Side-chain edits in an antibody Fv directed at a Vagococcus DUF1659 protein

The target is a DUF1659 domain-containing protein from Vagococcus, and its sequence, which may represent a single domain, is: MAQTAFLSHAAEIGYTSIGKKSKQQLPNLKETVESDTMVALGNLFVKLIPKDDVKLEEVVTVKRTRHQMA

The site considered here combines a helical surface (T37, L41, L44, F45 and L48), strand residues (F6 to S8, Q24 to L26, R64 and R66) and loop residues (P27 to E31, and V33).

The binder is an antibody Fv, whose heavy-chain and light-chain variable domains start as: VH: EVQLVQSGAEVKKPGSSVKVSCKASGGTFSNYFISWVRQAPGQGLEWMGVIFVKKGKADYAQKFQGRVTITADESTSTAYMELSSLRSEDTAVYYCARDPNYDYGDPRTYWGQGTLVTVSS VL: NFMLTQPHSVSESPGKTVTISCTRSSGSIDITYVQWYQQRPGSAPTTVIYRDNKRPSGVPDRFSGSIDSSSNSASLTISGLKTEDEADYYCQSFDVSTKSMVFGGGTKLTVL

Predicted starting complex, target first:
Amino acid sequence: MAQTAFLSHAAEIGYTSIGKKSKQQLPNLKETVESDTMVALGNLFVKLIPKDDVKLEEVVTVKRTRHQMA
Amino acid sequence: EVQLVQSGAEVKKPGSSVKVSCKASGGTFSNYFISWVRQAPGQGLEWMGVIFVKKGKADYAQKFQGRVTITADESTSTAYMELSSLRSEDTAVYYCARDPNYDYGDPRTYWGQGTLVTVSS
Amino acid sequence: NFMLTQPHSVSESPGKTVTISCTRSSGSIDITYVQWYQQRPGSAPTTVIYRDNKRPSGVPDRFSGSIDSSSNSASLTISGLKTEDEADYYCQSFDVSTKSMVFGGGTKLTVL
């Protein structure tokens, strides 16, 4: 019987600053995080960037799960 | 099982530097995130920084930025923390800790035994 | 940059139950996992709870962890207290935006 194990969950924050696209990966999320919470995290992160004209573009999540035989 | 063994206690003068080692065994060292945490006498735990061994990339607490350097040597399975411009308030027990690794069913943080660093004139 | 606030000390009699709180000052406690560590005098910390409410092997089932989203807090509950439970207890979470561990101030548990 195959078993699954949650390994890690990270958010990739996509934003622009003065028209340039940038990405920042933020690790250590719980296995399940609400979509509204992900957007809120993205907004919090971009507010911490000390630059003008910073806009959140998207939040992409990366979840790693292992599947293996018991 | 993961074991972390740290270098011995040190007595240092103000203004000098200290480098503490943390030798790991019992796992795949390159996959580790190793944090450094200190504890002043009678005080709580204070995070200093972390290194992802595989990438050799360290991140530091703002309080220690510019004074701390965290490195790792894969050939000896050893992480290092160097703190410069020492002051008396840097007297503390310094711990290394390995972050949880779920890949092998071992979800706990593993702590080294601690290294006492005493800064006195 | 958030703080985790714990009571400085708690005490209770052998056989009773104690709960140690850990309140996050800003941002949601639900976004990352909370760990709990036990530290006896002169020793390194050891994990008693990970991922909010799970016990590593070897930790008695009288130790339990929980999250209360409405109060933005985590709790460590120790039932059937034994004198060997007398120690300092720390909660720990992650600050995702700075990639850092955040520790609570610690709670000294006395078993009278």
């Amino acid at each position: 019987m195959a078993q699954t194990a949650f390994l890690s969950h990270a958010a990739e924050i996509g934003y622009t600053s003065i028209g340039k696209k940038s990405k920042q990966q933020l690790p250590n999320l719980k296995e399940t995080v609400e979509s509204d919470t992900m957007v809120a995290l993205g907004n919090l992160f971009v507010k911490l960037i000390p630059k003008d004209d910073v806009k959140l573009e998207e939040v992409v999540t990366v979840k790693r799960t292992r599947h293996q035989m018991a | 099982e993961v074991q972390l063994v740290q270098s011995g206690a040190e007595v240092k003068k103000p203004g000098s530097s200290v480098k503490v080692s943390c030798k790991a065994s019992g796992g795949t060292f390159s996959n580790y995130f190793i944090s450094w945490v200190r504890q002043a006498p009678g005080q709580g735990l204070e995070w200093m920084g972390v290194i992802f061994v595989k990438k050799g990339k360290a991140d530091y607490a703002q309080k220690f930025q510019g004074r701390v350097t965290i490195t790792a040597d894969e050939s000896t399975s050893t992480a290092y923390m160097e703190l410069s411009s020492l002051r008396s308030e840097d007297t503390a027990v310094y711990y290394c800790a390995r972050d949880p690794n779920y890949d092998y069913g071992d979800p706990r943080t593993y702590w080294g035994q601690g290294t006492l660093v005493t800064v006195s004139s | 940059n958030f703080m985790l606030t714990q009571p400085h000390s708690v005490s209770e009699s052998p056989g009773k139950t104690v709960t140690i709180s850990c309140t996050r000052s800003s941002g949601s406690i639900d976004i990352t996992y909370v760990q709990w560590y036990q530290q006896r005098p002169g020793s390194a910390p050891t994990t008693v709870i990970y991922r909010d409410n799970k016990r590593p092997s070897g930790v008695p089932d009288r130790f339990s962890g929980s999250i209360d989203s409405s109060s933005n807090s985590a709790s460590l509950t120790i039932s059937g207290l034994k004198t060997e439970d007398e120690a300092d207890y720390y909660c720990q979470s992650f600050d995702v935006s700075t990639k850092s561990m955040v520790f609570g101030g610690g709670t000294k548990l006395t078993v009278l």

Numbering runs sequentially along each chain. The structures and effects on binding described here may be plausible, but all are computed and none is measured. Each step edits the parent, meaning the best design so far. At the outset this is the starting design, which cannot be placed on the target with confidence.

The first step, light-chain V96F in CDR-L3, is predicted to weaken binding. A small branched side chain becomes an aromatic ring, but neither version has a reliable position on the target, so contacts cannot explain the result.

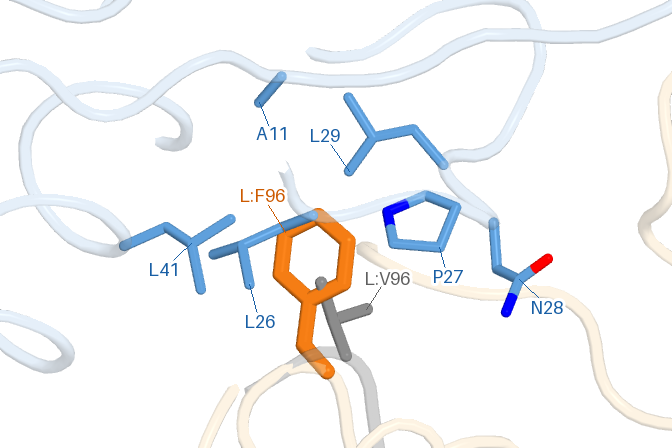
Light-chain V96F is shown with the old side chain in gray, the new one in orange, and target residues including L26, N28 and L41 in blue. Throughout, dashed lines are the polar contacts of just the one model drawn; the discussion ignores those that don't recur across predictions.

In the same loop, light-chain F94L is predicted to impair binding. Leucine keeps the hydrophobic character while giving up the ring. The binding mode remains unresolved, and the parent is retained.

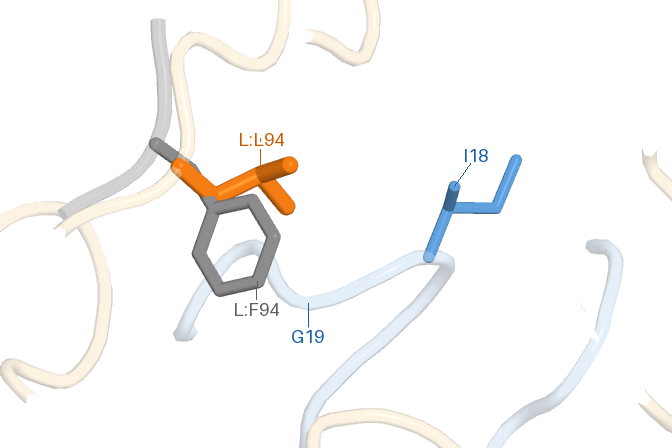
Light-chain F94L appears near target I18 and G19, with the old binder superimposed on the new pose.

Light-chain Y33K, in CDR-L1, is predicted to destabilize the complex. It exchanges an aromatic side chain for a flexible, positively charged one, again with no dependable structure before or after to suggest a cause.

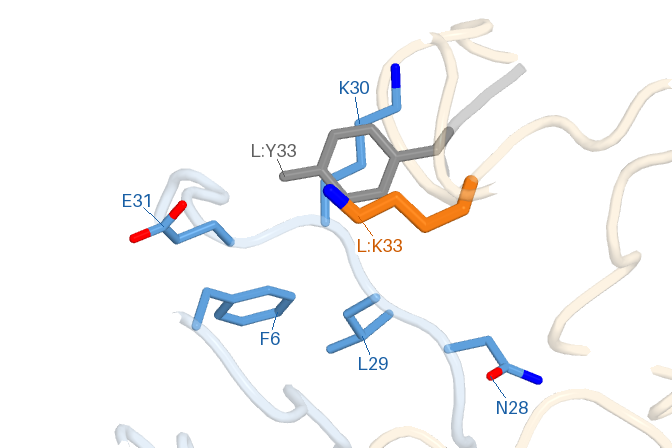
Light-chain Y33K is drawn with target F6 and N28 to E31.

The next edit, light-chain M101Y in CDR-L3, is predicted to stabilize the complex greatly, and the variant becomes the parent. For the first time the Fv adopts a well-defined position, in which the tyrosine just grazes target N28. So slight a contact hardly accounts for so large a gain. The ring may instead help to shape CDR-L3 or its fit against the heavy chain, although this is an inference.

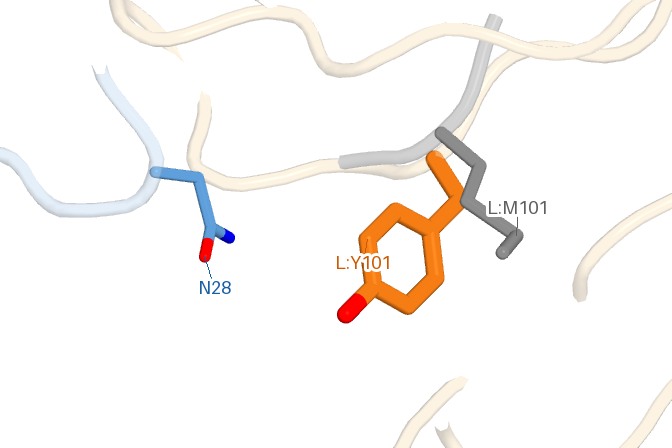
Light-chain M101Y is shown beside target N28.

In CDR-H3, heavy-chain D103E is predicted to weaken binding and is not kept. The aspartate forms a salt bridge with target R64 and a backbone hydrogen bond to target R66. Glutamate, longer by a methylene group, preserves both and also rests against target L7, while light-chain V96 gains contact with target L41. These apparently favorable changes leave the decline unexplained.

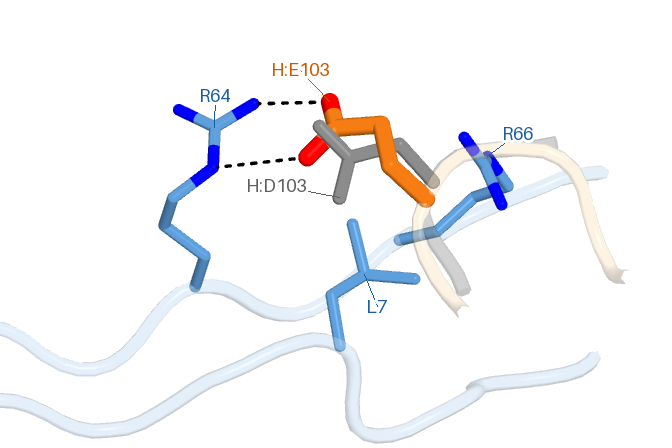
Heavy-chain D103E is shown with target L7, R64 and R66.

At the neighboring position, heavy-chain Y102V is predicted to impair binding severely. The parent's tyrosine only brushes target L7 and R66, yet with valine the Fv loses its defined placement. A short, beta-branched residue may alter the conformation of CDR-H3 or leave empty a space that the ring fills.

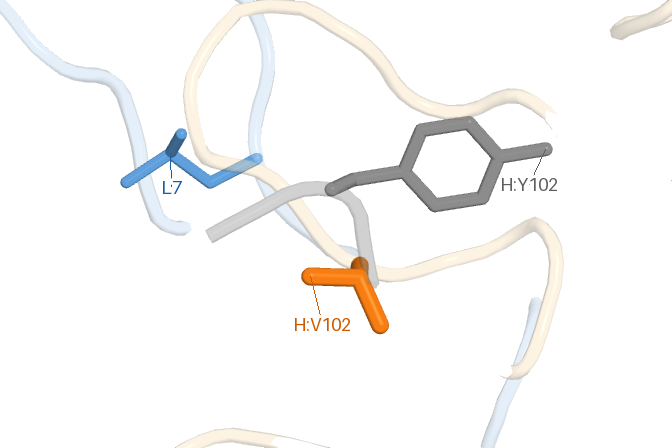
Heavy-chain Y102V is drawn next to target L7.

Light-chain D30W, in CDR-L1, is predicted to destabilize the complex markedly. The aspartate lies at the fringe of target K30 and V33, whereas the tryptophan variant has no reliable binding mode. Removing a negative charge near a lysine could be responsible, as could crowding the target loop with a bulky indole.

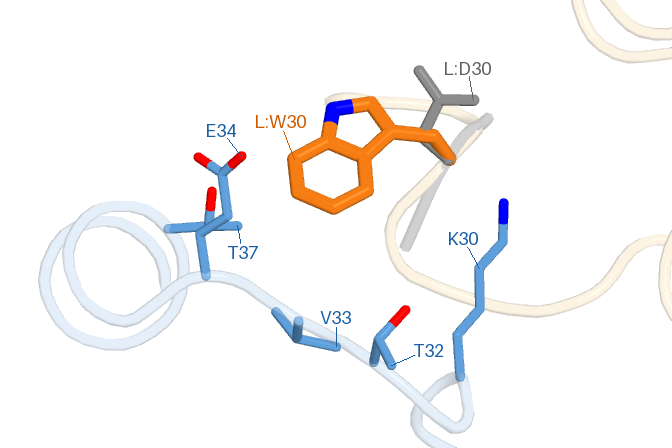
Light-chain D30W appears with target residues including K30, V33 and T37.

With heavy-chain D103Y, binding is predicted to weaken sharply. Tyrosine cannot reproduce the aspartate's salt bridge to target R64, and the Fv is no longer placed with confidence. Since glutamate preserves the placement at a smaller cost, a negative charge here probably matters.

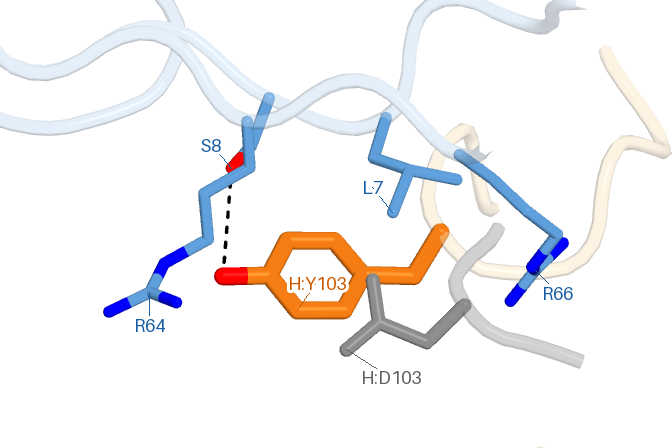
Heavy-chain D103Y is shown among target L7, S8, R64 and R66.

The combination of heavy-chain Y102L, light-chain I31F and light-chain K99Y is predicted to impair binding greatly. In the parent, heavy-chain Y102 skims target L7 and R66, light-chain I31 makes a backbone-to-backbone hydrogen bond with target K30 and leans on target L41, and light-chain K99 hydrogen bonds to the backbone of target Q25. The variant's position is too uncertain to assign contacts. Phenylalanine might be too large for the space beside target L41, but the loss cannot be attributed to any one edit.

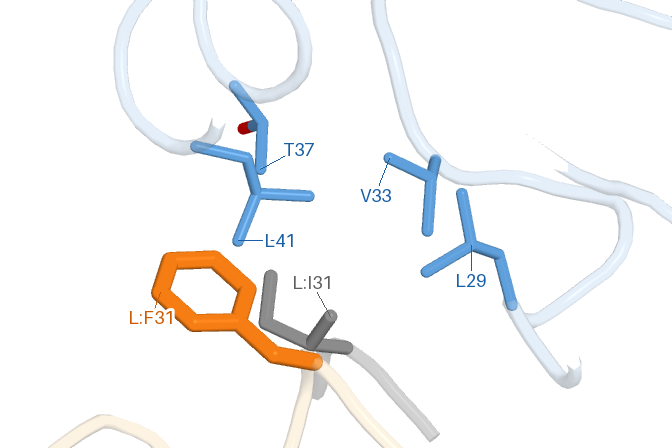
Light-chain I31F is drawn with target L29, V33, T37 and L41, the variant being overlaid on the earlier design's pose.

Light-chain S97I, in CDR-L3, is predicted to strengthen binding and is carried forward. Serine scarcely reaches target L48, while isoleucine nestles against both F45 and L48 of the target. A larger nonpolar side chain suits this helical surface, plausibly because it shields hydrophobic groups from water. Elsewhere, light-chain V96 meets target L41 and heavy-chain Y102 meets target S8. The gain comes even though light-chain R51 loses its hydrogen bonds to the backbone of target F6 and L7.

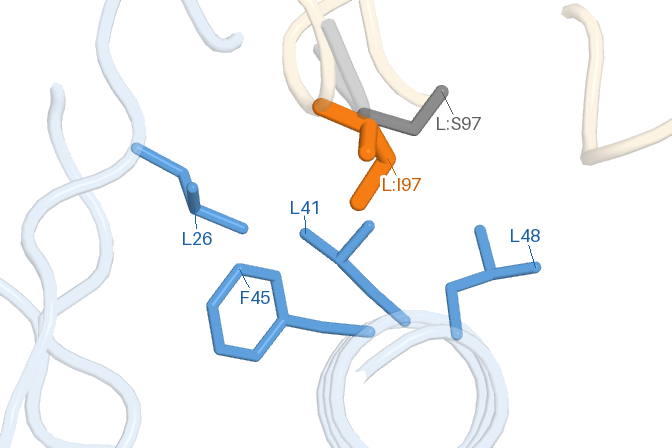
Light-chain S97I is shown with target L26, L41, F45 and L48.

Made together, heavy-chain F33D, G56A and D103E are predicted to improve binding, and all pass into the parent. Heavy-chain positions 33 (CDR-H1) and 56 (CDR-H2) have no persistent target contact before or after. The glutamate retains the salt bridge to target R64 and the backbone hydrogen bond to target R66, and adds contact with target L7. Meanwhile, light-chain R51 forms a salt bridge with target E31, light-chain I97 reaches target L41, and heavy-chain Y102 parts from target S8. Heavy-chain D103E alone is unfavorable in an earlier parent, so the benefit may stem from its companions or from the changed background, and no single edit can be credited.

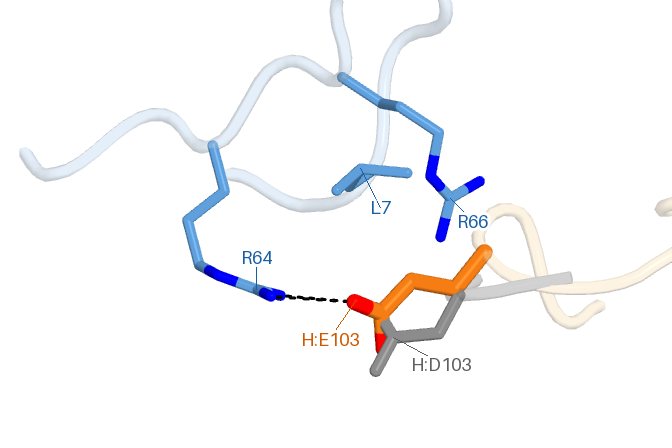
Heavy-chain D103E appears alongside target L7, R64 and R66.

A step joining heavy-chain E103Y with light-chain T32Y and Y33L is predicted to destabilize the complex severely. It removes the carboxylate paired with target R64 and replaces light-chain Y33, which lies against target K30 and hydrogen bonds to the backbone of target E31. It also adds bulk where light-chain T32 lightly meets target N28 to K30. No trustworthy placement survives. This agrees with the earlier tyrosine at heavy-chain position 103, although the CDR-L1 edits may contribute too.

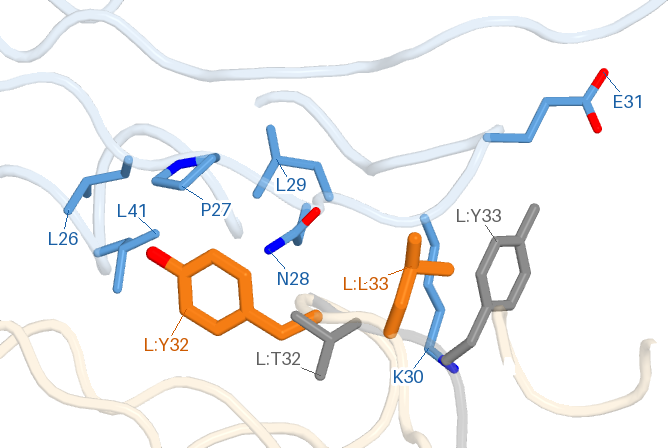
Light-chain Y33L and T32Y are shown with target L26 to E31 and L41.

In CDR-L2, light-chain R51T is predicted to stabilize the complex, and it is kept. The arginine's salt bridge to target E31 disappears, threonine makes no lasting target contact, and heavy-chain E103 loses its backbone hydrogen bond to target R66. The contacts therefore do not explain the gain. One possibility is that a long, positive side chain near target K30 costs more in repulsion and lost mobility than its salt bridge returns.

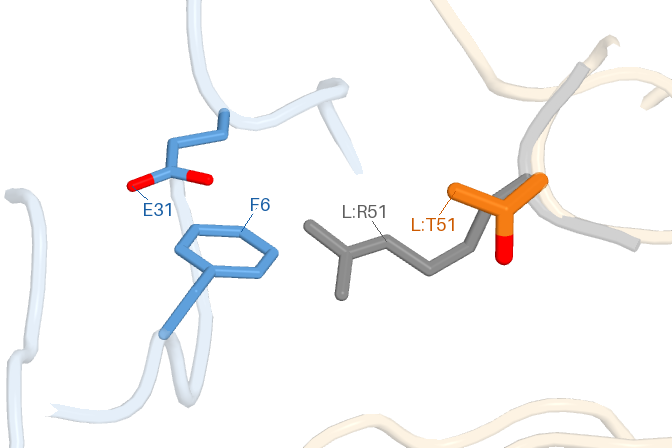
Light-chain R51T is drawn with target F6 and E31.

Light-chain I97L is predicted to leave binding essentially unchanged, so isoleucine stays. In the parent it covers target L41, L44, F45 and L48. Leucine keeps only L44 and F45 of these, while light-chain I31 picks up target L29. Taken with the poorer result for serine, this suggests that nonpolar bulk matters more here than the exact branching.

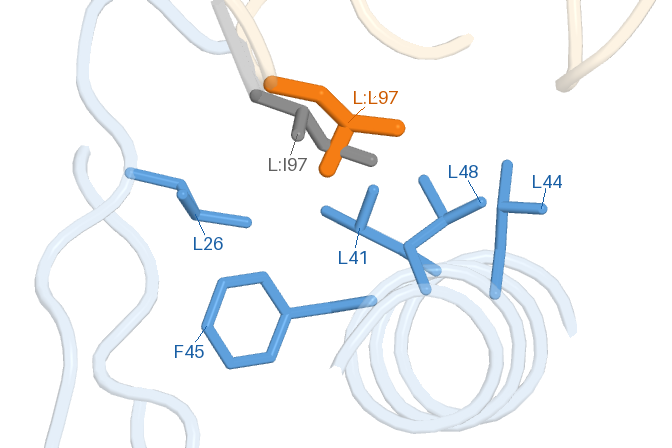
Light-chain I97L appears with target L26, L41, L44, F45 and L48.

Heavy-chain Y102K is predicted to weaken binding and is set aside. The tyrosine now lies across target F6 and L7, whereas lysine retains only F6. Its slender, charged side chain is probably a poorer match for this nonpolar patch than a broad ring.

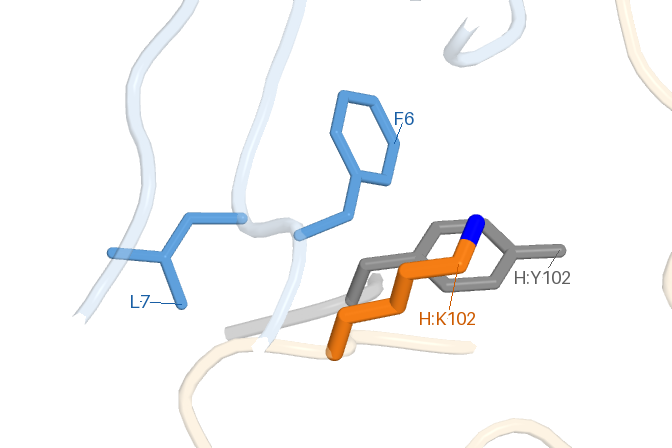
Heavy-chain Y102K is shown beside target F6 and L7.

The best design overall carries heavy-chain F33D, G56A and D103E with light-chain R51T, S97I and M101Y. Together these edits are predicted to strengthen binding greatly over the start, and the interface is modelled with confidence.

Its sequence is: VH: EVQLVQSGAEVKKPGSSVKVSCKASGGTFSNYDISWVRQAPGQGLEWMGVIFVKKAKADYAQKFQGRVTITADESTSTAYMELSSLRSEDTAVYYCARDPNYEYGDPRTYWGQGTLVTVSS VL: NFMLTQPHSVSESPGKTVTISCTRSSGSIDITYVQWYQQRPGSAPTTVIYTDNKRPSGVPDRFSGSIDSSSNSASLTISGLKTEDEADYYCQSFDVITKSYVFGGGTKLTVL

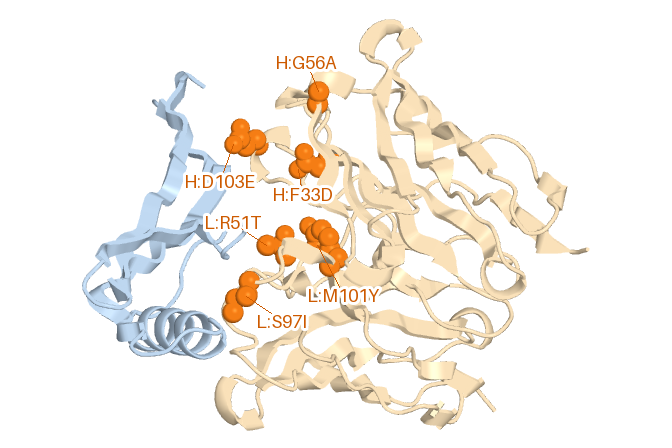
The whole final complex is shown with the target in pale blue, the binder in pale orange, and side chains that differ from the start as orange spheres.

Against this target, the predictions favor aliphatic side chains over the helical surface. Light-chain I97 covers target L41, L44, F45 and L48, with leucine serving about equally well, light-chain V96 meets target L26 and L41, and light-chain I31 meets target T37 and L41. The target loop takes a more mixed chemistry. Its K30 is held by the backbone of light-chain I31, the side chain of light-chain Y33 and a salt bridge from light-chain D52, while light-chain F94 and K99 rest on target N28 and P27, respectively. On the strands, the favored pairing is tyrosine at heavy-chain 102, against target F6 and L7, with an acidic residue at heavy-chain 103 facing target R64.

The predictions also favor tyrosine over methionine at light-chain 101 and threonine over arginine at light-chain 51, despite little direct contact. They disfavor valine or lysine at heavy-chain 102, tyrosine at heavy-chain 103 and tryptophan at light-chain 30. On the less certain evidence of the starting background, they also argue against phenylalanine at light-chain 96 and against giving up the rings at light-chain 33 and 94.